The target is a DUF1836 domain-containing protein from Clostridia, and the sequence shown may be a single domain of it. The site combines a long loop near the N-terminus with the neighbouring helices, offering hydrophobic side chains, acidic groups and exposed backbone.

Target sequence: MDFKDSHYIKEILDFHLPRFDELPNIDLYMDQVLSIIENSLSIFSSENEENIITKSMINNYVKQNVIEKPFKKRYKRFHVSYLIIISTLKRVLSISEISKIINNQDYEVEEFYNMFCYELERSLKDTFVGEVDCDNTENKLIEDNIHNKILVASIRAFSNKVYVQKLIEFNEEEQKETLC

The starting design is a helical minibinder of 93 residues: GVDAEEVERLIERMDRVMDELTEEAKEAGDRSAASGLRLLHLLLKVSLLLLLEYAESEGMDPEIHEERKEEAEQFGRQGAIILEQFLERMRRR

Predicted starting complex, target first:
């Protein structure tokens, strides 16, 4: 079986990250926040990873001012938005680097988060299908801003890490079938 | 009190209905609706699991039982709000 015909390709093509208006617009408790993030990013988990995000990680991000603190232990969808970004990018960047990306950009949270969702979905498709030089990301608005270049490059780094991981998993599956 | 076995059956029924609705949205090519249904399913399940914990605490320390009741009531109210938001979003489309 060729990797291009594998279930990994179908999973990436079907991947949808909830947009800001698709996130619950209520005061969320910590366990609800954890559940939304785990579900949204579940395809990036491997059997060797325990959790995408934990309560202690969220508390640490608040303590370090990477995200705004909750009000009376209640989280808004803008907290969830930033936590999805952090949980994704922490696989390739330090928390300090991610904080700079989040805190130095000029967009409102909804626009920034939706841009992240779109770029991640596009980057994964480009990486897995093999189209590296797609002009879809060559936009003057994106290229005219160093912060956007950093974000796009970070997302591409994540996409390539996922691609490596899925290729390794696929190769191991093929070797098991050959040895029988 | 609340019967744990009835809550378990409700969770199983909800899982079946929500899985079917999500699959129908995917077959229709509506990724936003399918995503919304998954989030709705996830949050409603949290609410029902907390209700199950409350039901299972019958006969335990009264302080613990009361804490679980309050938690279950809070999440039940949130579940209703989340459902209403989802339905309103679907009506606009």
């Amino acid at each position: 079986m060729d990797f291009k015909d594998s279930h990994y390709i179908k999973e990436i093509l079907d991947f949808h990250l909830p947009r800001f208006d698709e996130l619950p617009n209520i005061d969320l408790y910590m366990d609800q926040v954890l559940s939304i993030i785990e579900n949204s990013l579940s395809i990036f988990s491997s059997e060797n990873e325990e959790n995408i995000i934990t309560k202690s990680m969220i508390n640490n991000y608040v303590k370090q001012n990477v995200i705004e603190k909750p009000f009376k232990k209640r989280y808004k969808r803008f907290h969830v938005s930033y936590l999805i970004i952090i949980s994704t990018l922490k696989r390739v960047l330090s928390i300090s680097e991610i904080s700079k990306i989040i805190n130095n950009q000029d967009y409102e949270v909804e626009e920034f988060y939706n841009m992240f969702c779109y770029e991640l979905e596009r980057s994964l498709k480009d990486t897995f299908v093999g189209e590296v030089d797609c002009d879809n990301t060559e936009n003057k608005l994106i290229e005219d801003n160093i912060h956007n270049k950093i974000l796009v490059a970070s997302i591409r780094a994540f996409s390539n890490k996922v691609y490596v991981q899925k290729l390794i998993e696929f190769n191991e599956e093929e070797q098991k079938e050959t040895l029988c | 009190g609340v019967d744990a076995e009835e809550v378990e059956r409700l969770i199983e029924r909800m899982d079946r209905v929500m899985d079917e609705l999500t699959e129908e949205a995917k077959e229709a090519g509506d990724r936003s609706a399918a995503s919304g249904l998954r989030l709705l399913h996830l949050l409603l399940k949290v609410s029902l699991l907390l209700l199950l914990e409350y039901a299972e605490s019958e006969g335990m320390d009264p302080e613990i039982h009361e804490e679980r009741k309050e938690e279950a009531e809070q999440f039940g109210r949130q579940g209703a709000i989340i459902l209403e938001q989802f339905l309103e979003r679907m009506r606009r489309r």

Binder helix 2 lies along target His16, Pro18, Pro24 and Ile36, while helix 3 follows the target loop from Asn25 to Tyr29. All structures and outcomes here are computed by predicting and comparing interfaces, and none is measured.

## Positions 35, 43 and 74

What happens when Ser35→Arg and Leu43→Thr in binder helix 2 join Gln74→Leu in helix 3?

The modelled interface deteriorates sharply from the start. Originally, Ser35 rests against target His16, Leu43 against target Pro24, Gln32 and Ile36, and Gln74 hydrogen-bonds to target Tyr29. The variant cannot be placed reliably on the target, and no single mutation can be blamed.

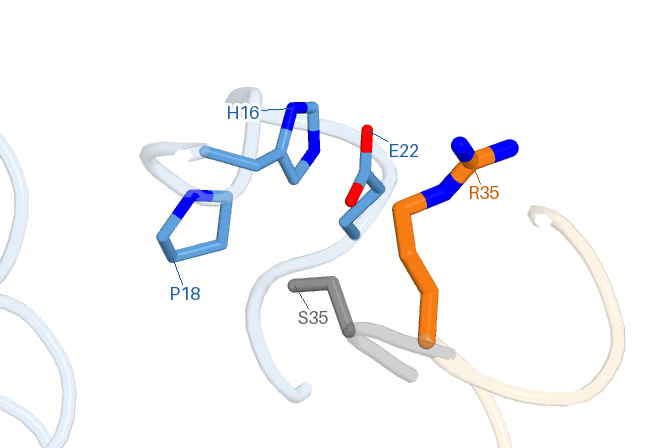
Binder Ser35→Arg, with the old side chain in gray, the new one in orange, and target His16, Pro18 and Glu22 in blue. Only one of the repeated predictions is pictured each time, with dashes for its possible hydrogen bonds; the text counts only contacts that most of the models share.

## Isoleucine at 35

How does the binder respond to Ser35→Ile alone?

This mutation is predicted to be very harmful. The small serine sits against target His16, whereas with isoleucine no dependable binding arrangement emerges. A branched, nonpolar side chain probably crowds this close approach.

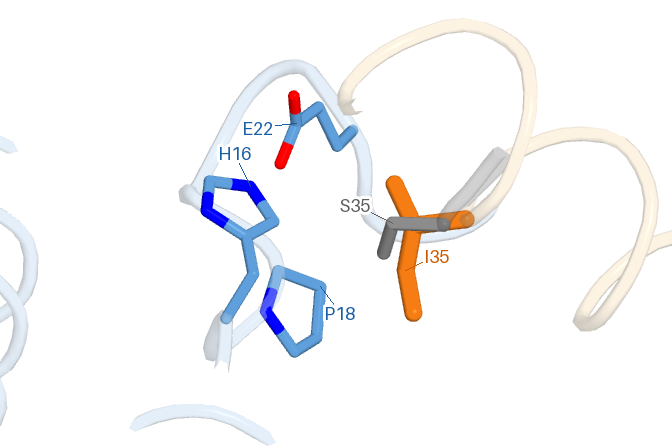
Binder Ser35→Ile beside target His16, Pro18 and Glu22.

## Glutamine at 39

What does Leu39→Gln do in binder helix 2?

The variant underperforms badly in silico. Leucine contacts target Pro18 and Ile36, and with glutamine the binder's position becomes uncertain. A polar amide is likely a poor match for these hydrophobic partners.

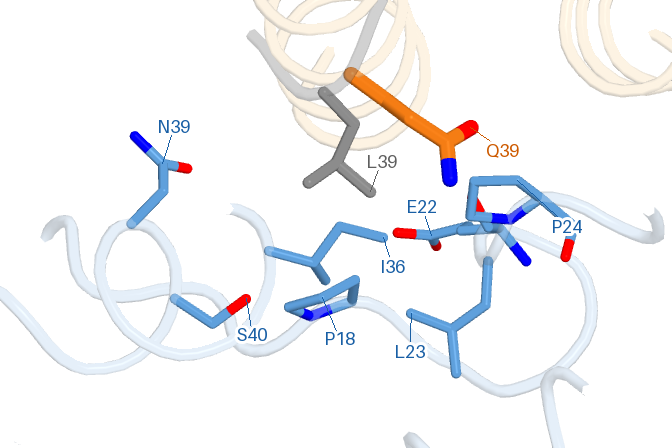
Binder Leu39→Gln, overlaid on the earlier pose, near target Pro18, Pro24 and Ile36.

## Aspartate at 43

And Leu43→Asp, one turn further along that helix?

Here the modelled interface deteriorates severely. Leucine nestles among target Pro24, Gln32 and Ile36, while the variant yields no trustworthy complex. Burying a carboxylate there would plausibly cost both hydrophobic packing and hydration.

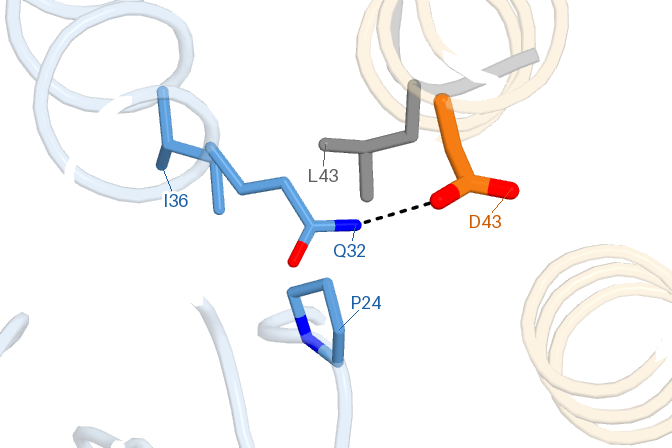
Binder Leu43→Asp with target Pro24, Gln32 and Ile36.

## Tryptophan at 42

How does Leu42→Trp fare in binder helix 2?

It is predicted to be harmful, though less so than the preceding mutations. Leucine lies against target Asn39, but tryptophan meets target Ser35 instead. Binder Leu39 loses target Pro18, while binder Gln74 gains packing against target Tyr29. The bulky ring may shift how the helix sits, and the start remains the running best.

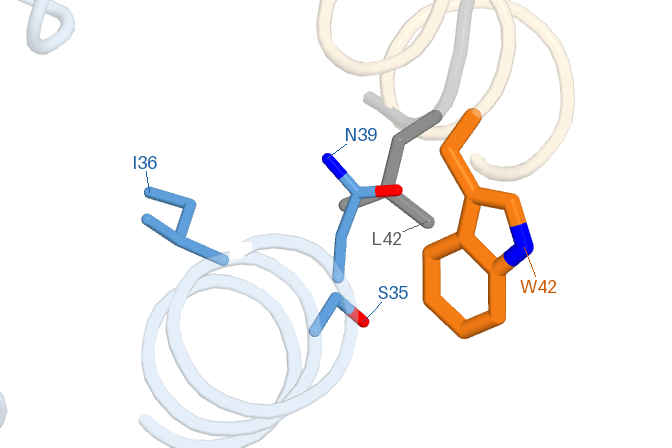
Binder Leu42→Trp with target Ser35, Ile36 and Asn39.

## Lysine at 31

What comes of Arg31→Lys, which keeps a positive charge in binder helix 2?

The modelled interface improves, and this variant becomes the running best. Arginine hydrogen-bonds to the backbone of target Phe15. Lysine bonds to the backbone of target Leu13 instead and adds contact with target Asp14, whose acidic side chain may suit its charge. Both residues touch target His16 and lie near the similarly charged target Lys125. Binder Gln74 also gains packing against target Tyr29.

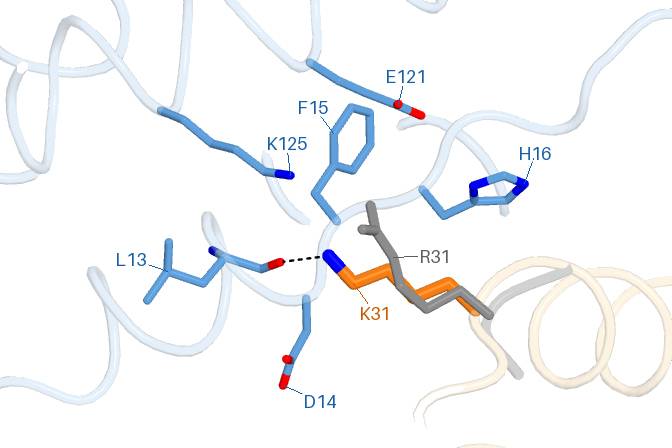
Binder Arg31→Lys among target Leu13, Asp14, Phe15, His16 and Lys125.

## Asparagine at 85

With Lys31 carried forward, what is the effect of Gln85→Asn in binder helix 3?

The variant greatly underperforms the running best in silico. Glutamine leans on target Asn25 and hydrogen-bonds to its backbone, but the new complex is too uncertain to interpret. Asparagine has the same amide on a shorter arm, so reach may be the problem.

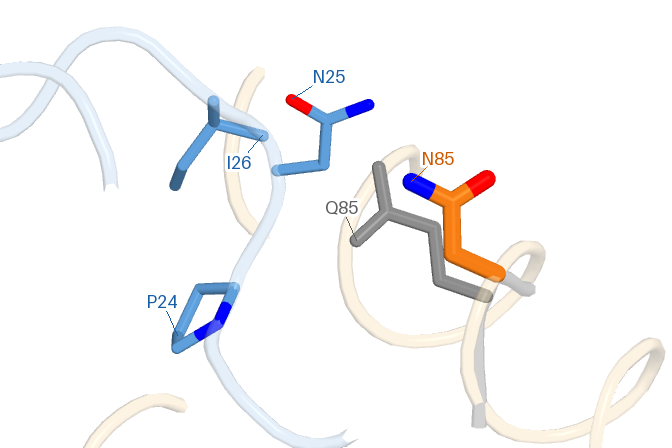
Binder Gln85→Asn, overlaid on the earlier pose, with target Pro24, Asn25 and Ile26.

## Leucine at 35

What about Ser35→Leu, whose side chain branches further from the binder backbone than isoleucine's?

Leucine is predicted to be very harmful too. Serine's contact with target His16 gives way to an unsettled docking. Together with the isoleucine result, this suggests that large hydrophobic groups fit poorly wherever they branch.

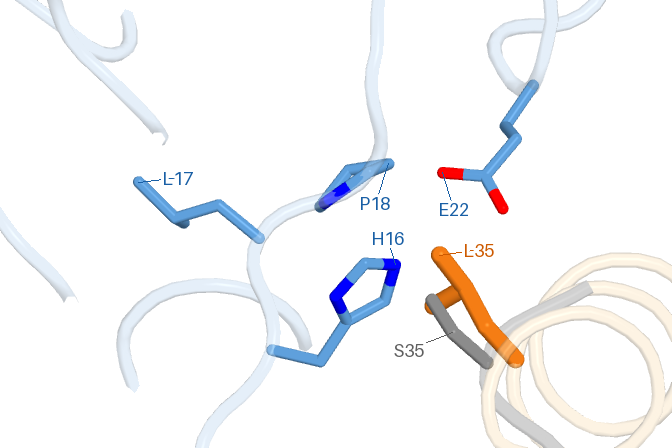
Binder Ser35→Leu near target His16, Leu17, Pro18 and Glu22.

## Positions 38, 42 and 43

How do Arg38→His, Leu42→Gln and Leu43→Val act together in binder helix 2?

They make the modelled interface deteriorate steeply. In the running best, Arg38 only grazes target Asn39, Leu42 covers target Ser35 and Asn39, and Leu43 meets target Pro24, Gln32 and Ile36. The new contacts cannot be read reliably. Lost leucine packing is a plausible cause, but the mutations are not separated.

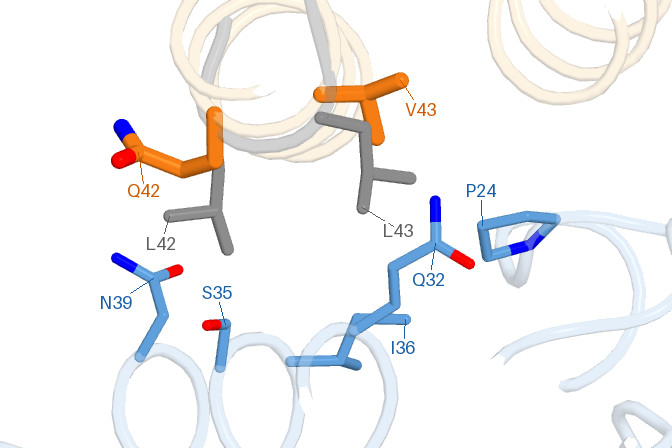
Binder Leu42→Gln and Leu43→Val, overlaid on the earlier pose, with target Pro24, Gln32, Ser35, Ile36 and Asn39.

## Positions 35, 42 and 43

What follows from Ser35→Arg, Leu42→Val and Leu43→Ala on the same helix?

This combination underperforms by a wide margin in silico, with no convincing placement on the target. It puts a long side chain where serine meets target His16 and trims the leucines facing the target helix around Ile36. Crowding, lost packing or both could be responsible.

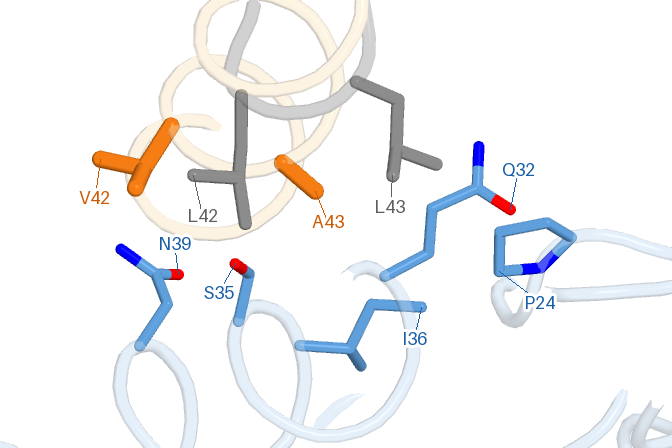
Binder Leu43→Ala and Leu42→Val, overlaid on the earlier pose, with target Pro24, Gln32, Ser35, Ile36 and Asn39.

## Asparagine at 39

How does the binder take Leu39→Asn?

The mutation is predicted to be strongly harmful. Where leucine presses on target Pro18 and Ile36, asparagine merely brushes them, along with target Glu22 and Asn39. Binder Arg38 gains contact with target Asn39, evidently without making up the difference. As with glutamine, a polar group seems unable to replace the hydrophobic contact.

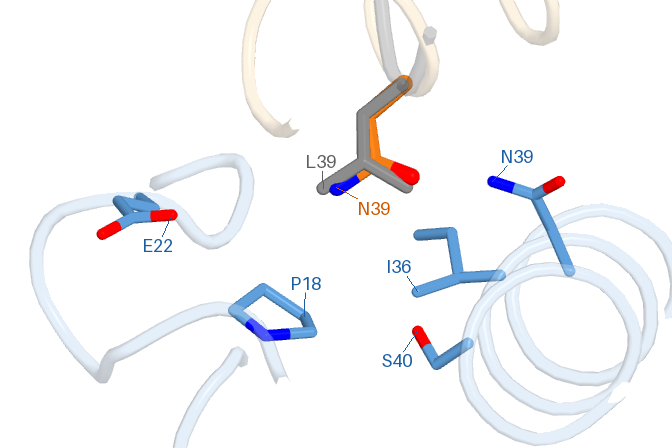
Binder Leu39→Asn with target Pro18, Glu22, Ile36 and Asn39.

## Glutamate at 32

What does Ser32→Glu bring to binder helix 2?

The variant outperforms the running best in silico and replaces it. Serine hydrogen-bonds to target Glu22, whereas glutamate lies against that residue, bringing negative charges together. Binder Phe75 also loses contact with target Gln32. These contacts do not explain the gain.

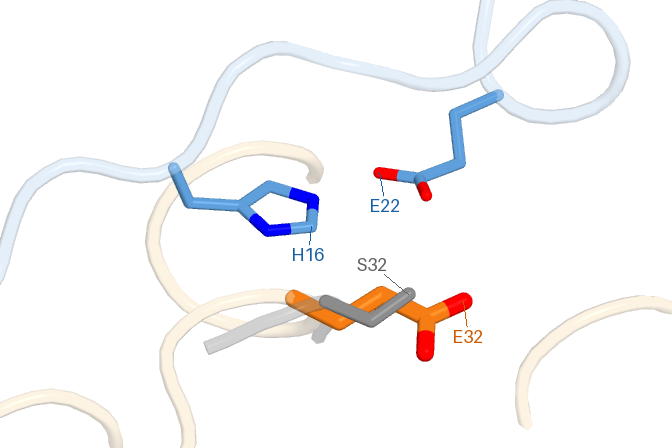
Binder Ser32→Glu with target His16 and Glu22.

## Positions 19, 75 and 78

On a binder carrying Lys31 and Glu32, what do Asp19→Glu in helix 1 and Phe75→His and Gln78→Asn in helix 3 do?

The set is predicted to be harmless but brings no clear gain, so it is not kept. Position 19 has no lasting target contact either way. His75 retains phenylalanine's contact with target Tyr29, touches target Gln32 and hydrogen-bonds to target Asp31, while Asn78 keeps glutamine's partners. Packing shifts elsewhere, with binder Leu39 losing target Pro18 and binder Ile82 moving from target Ile26 to Pro24, so gains and losses may cancel.

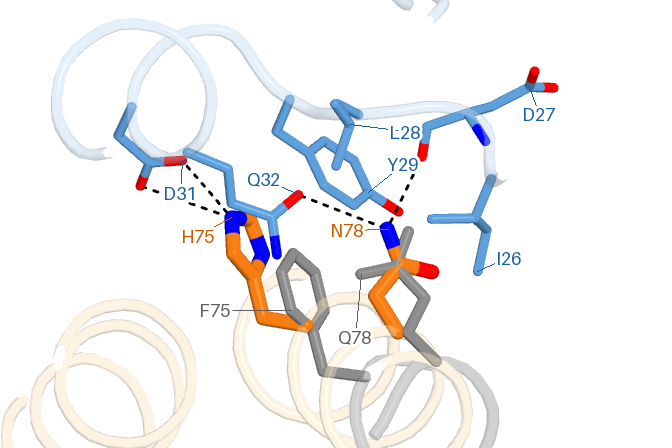
Binder Gln78→Asn and Phe75→His with target Ile26, Asp27, Tyr29, Asp31 and Gln32.

## Leucine at 78

What if binder helix 3 receives Gln78→Leu instead?

The modelled interface deteriorates greatly. Leucine preserves the contact with target Ile26 but cannot form glutamine's hydrogen bonds to target Gln32 and the backbone of target Asp27. Although binder Phe75 regains target Gln32, the missing bonds appear to matter more.

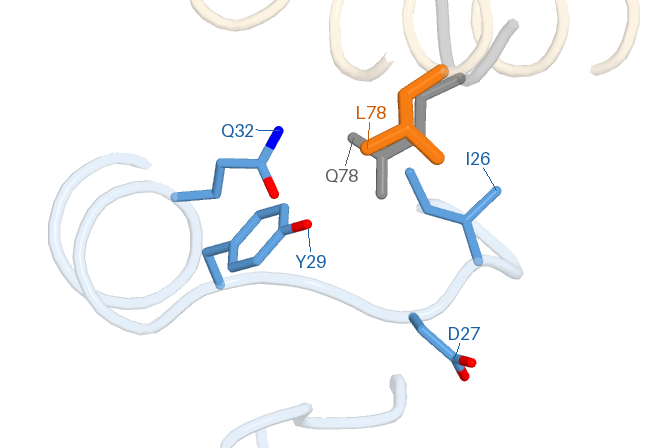
Binder Gln78→Leu with target Ile26, Asp27, Tyr29 and Gln32.

## Positions 26, 42 and 78

How do Lys26→Arg, Leu42→Ala and Gln78→Asn combine across binder helices 1, 2 and 3?

Together they are predicted to be helpful, giving a new running best. Arg26 forms a salt bridge with target Asp14, where lysine has no consistent partner. Ala42 meets target Asn39 in place of leucine's contact with target Ser35. Asn78 keeps glutamine's hydrogen bonds and packing and adds target Tyr29.

Binder Ser35 also gains a hydrogen bond to the backbone of target His16, while binder Lys31, Leu39 and Leu43 lose target His16, Pro18 and Pro24, respectively. The salt bridge may contribute, but no mutation can take sole credit.

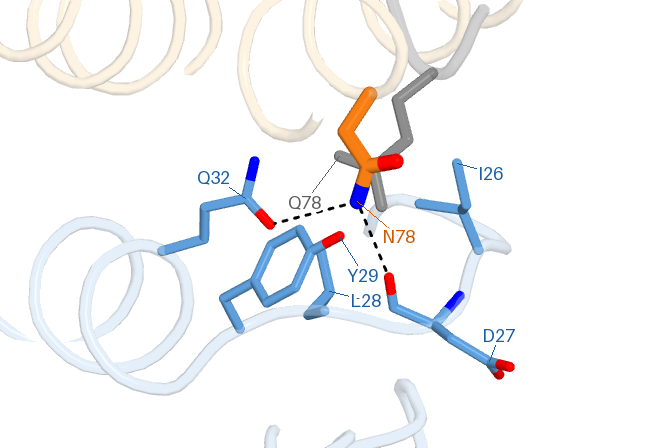
Binder Gln78→Asn with target Ile26, Asp27, Tyr29 and Gln32.

## What the predictions favor

The overall best design carries Lys26→Arg, Arg31→Lys, Ser32→Glu, Leu42→Ala and Gln78→Asn, and far outperforms the start in silico.

Its sequence: GVDAEEVERLIERMDRVMDELTEEAREAGDKEAASGLRLLHALLKVSLLLLLEYAESEGMDPEIHEERKEEAEQFGRNGAIILEQFLERMRRR

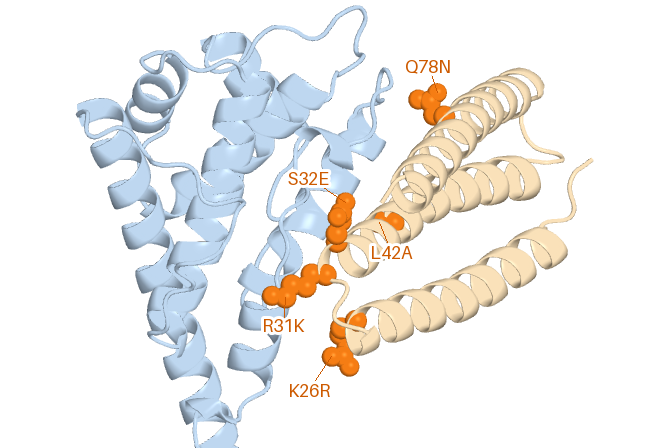
The final complex, with the target in pale blue, the binder in pale orange and side chains that differ from the start as orange spheres.

On binder helix 2, the predictions favor leucines at 39 and 43 against the hydrophobic patch around target Ile36, and a small serine at 35 beside target His16. On helix 3, they favor amides that hydrogen-bond to the target loop's backbone: glutamine or asparagine at 78, and the longer glutamine at 85. Lysine at binder 31 and glutamate at 32 each help, while arginine at 26 and alanine at 42 are supported only in combination.

The binder substitutions they disfavor are bulky side chains at 35, polar or charged ones at 39 and 43, tryptophan at 42, a nonpolar residue at 78 and a shortened amide at 85.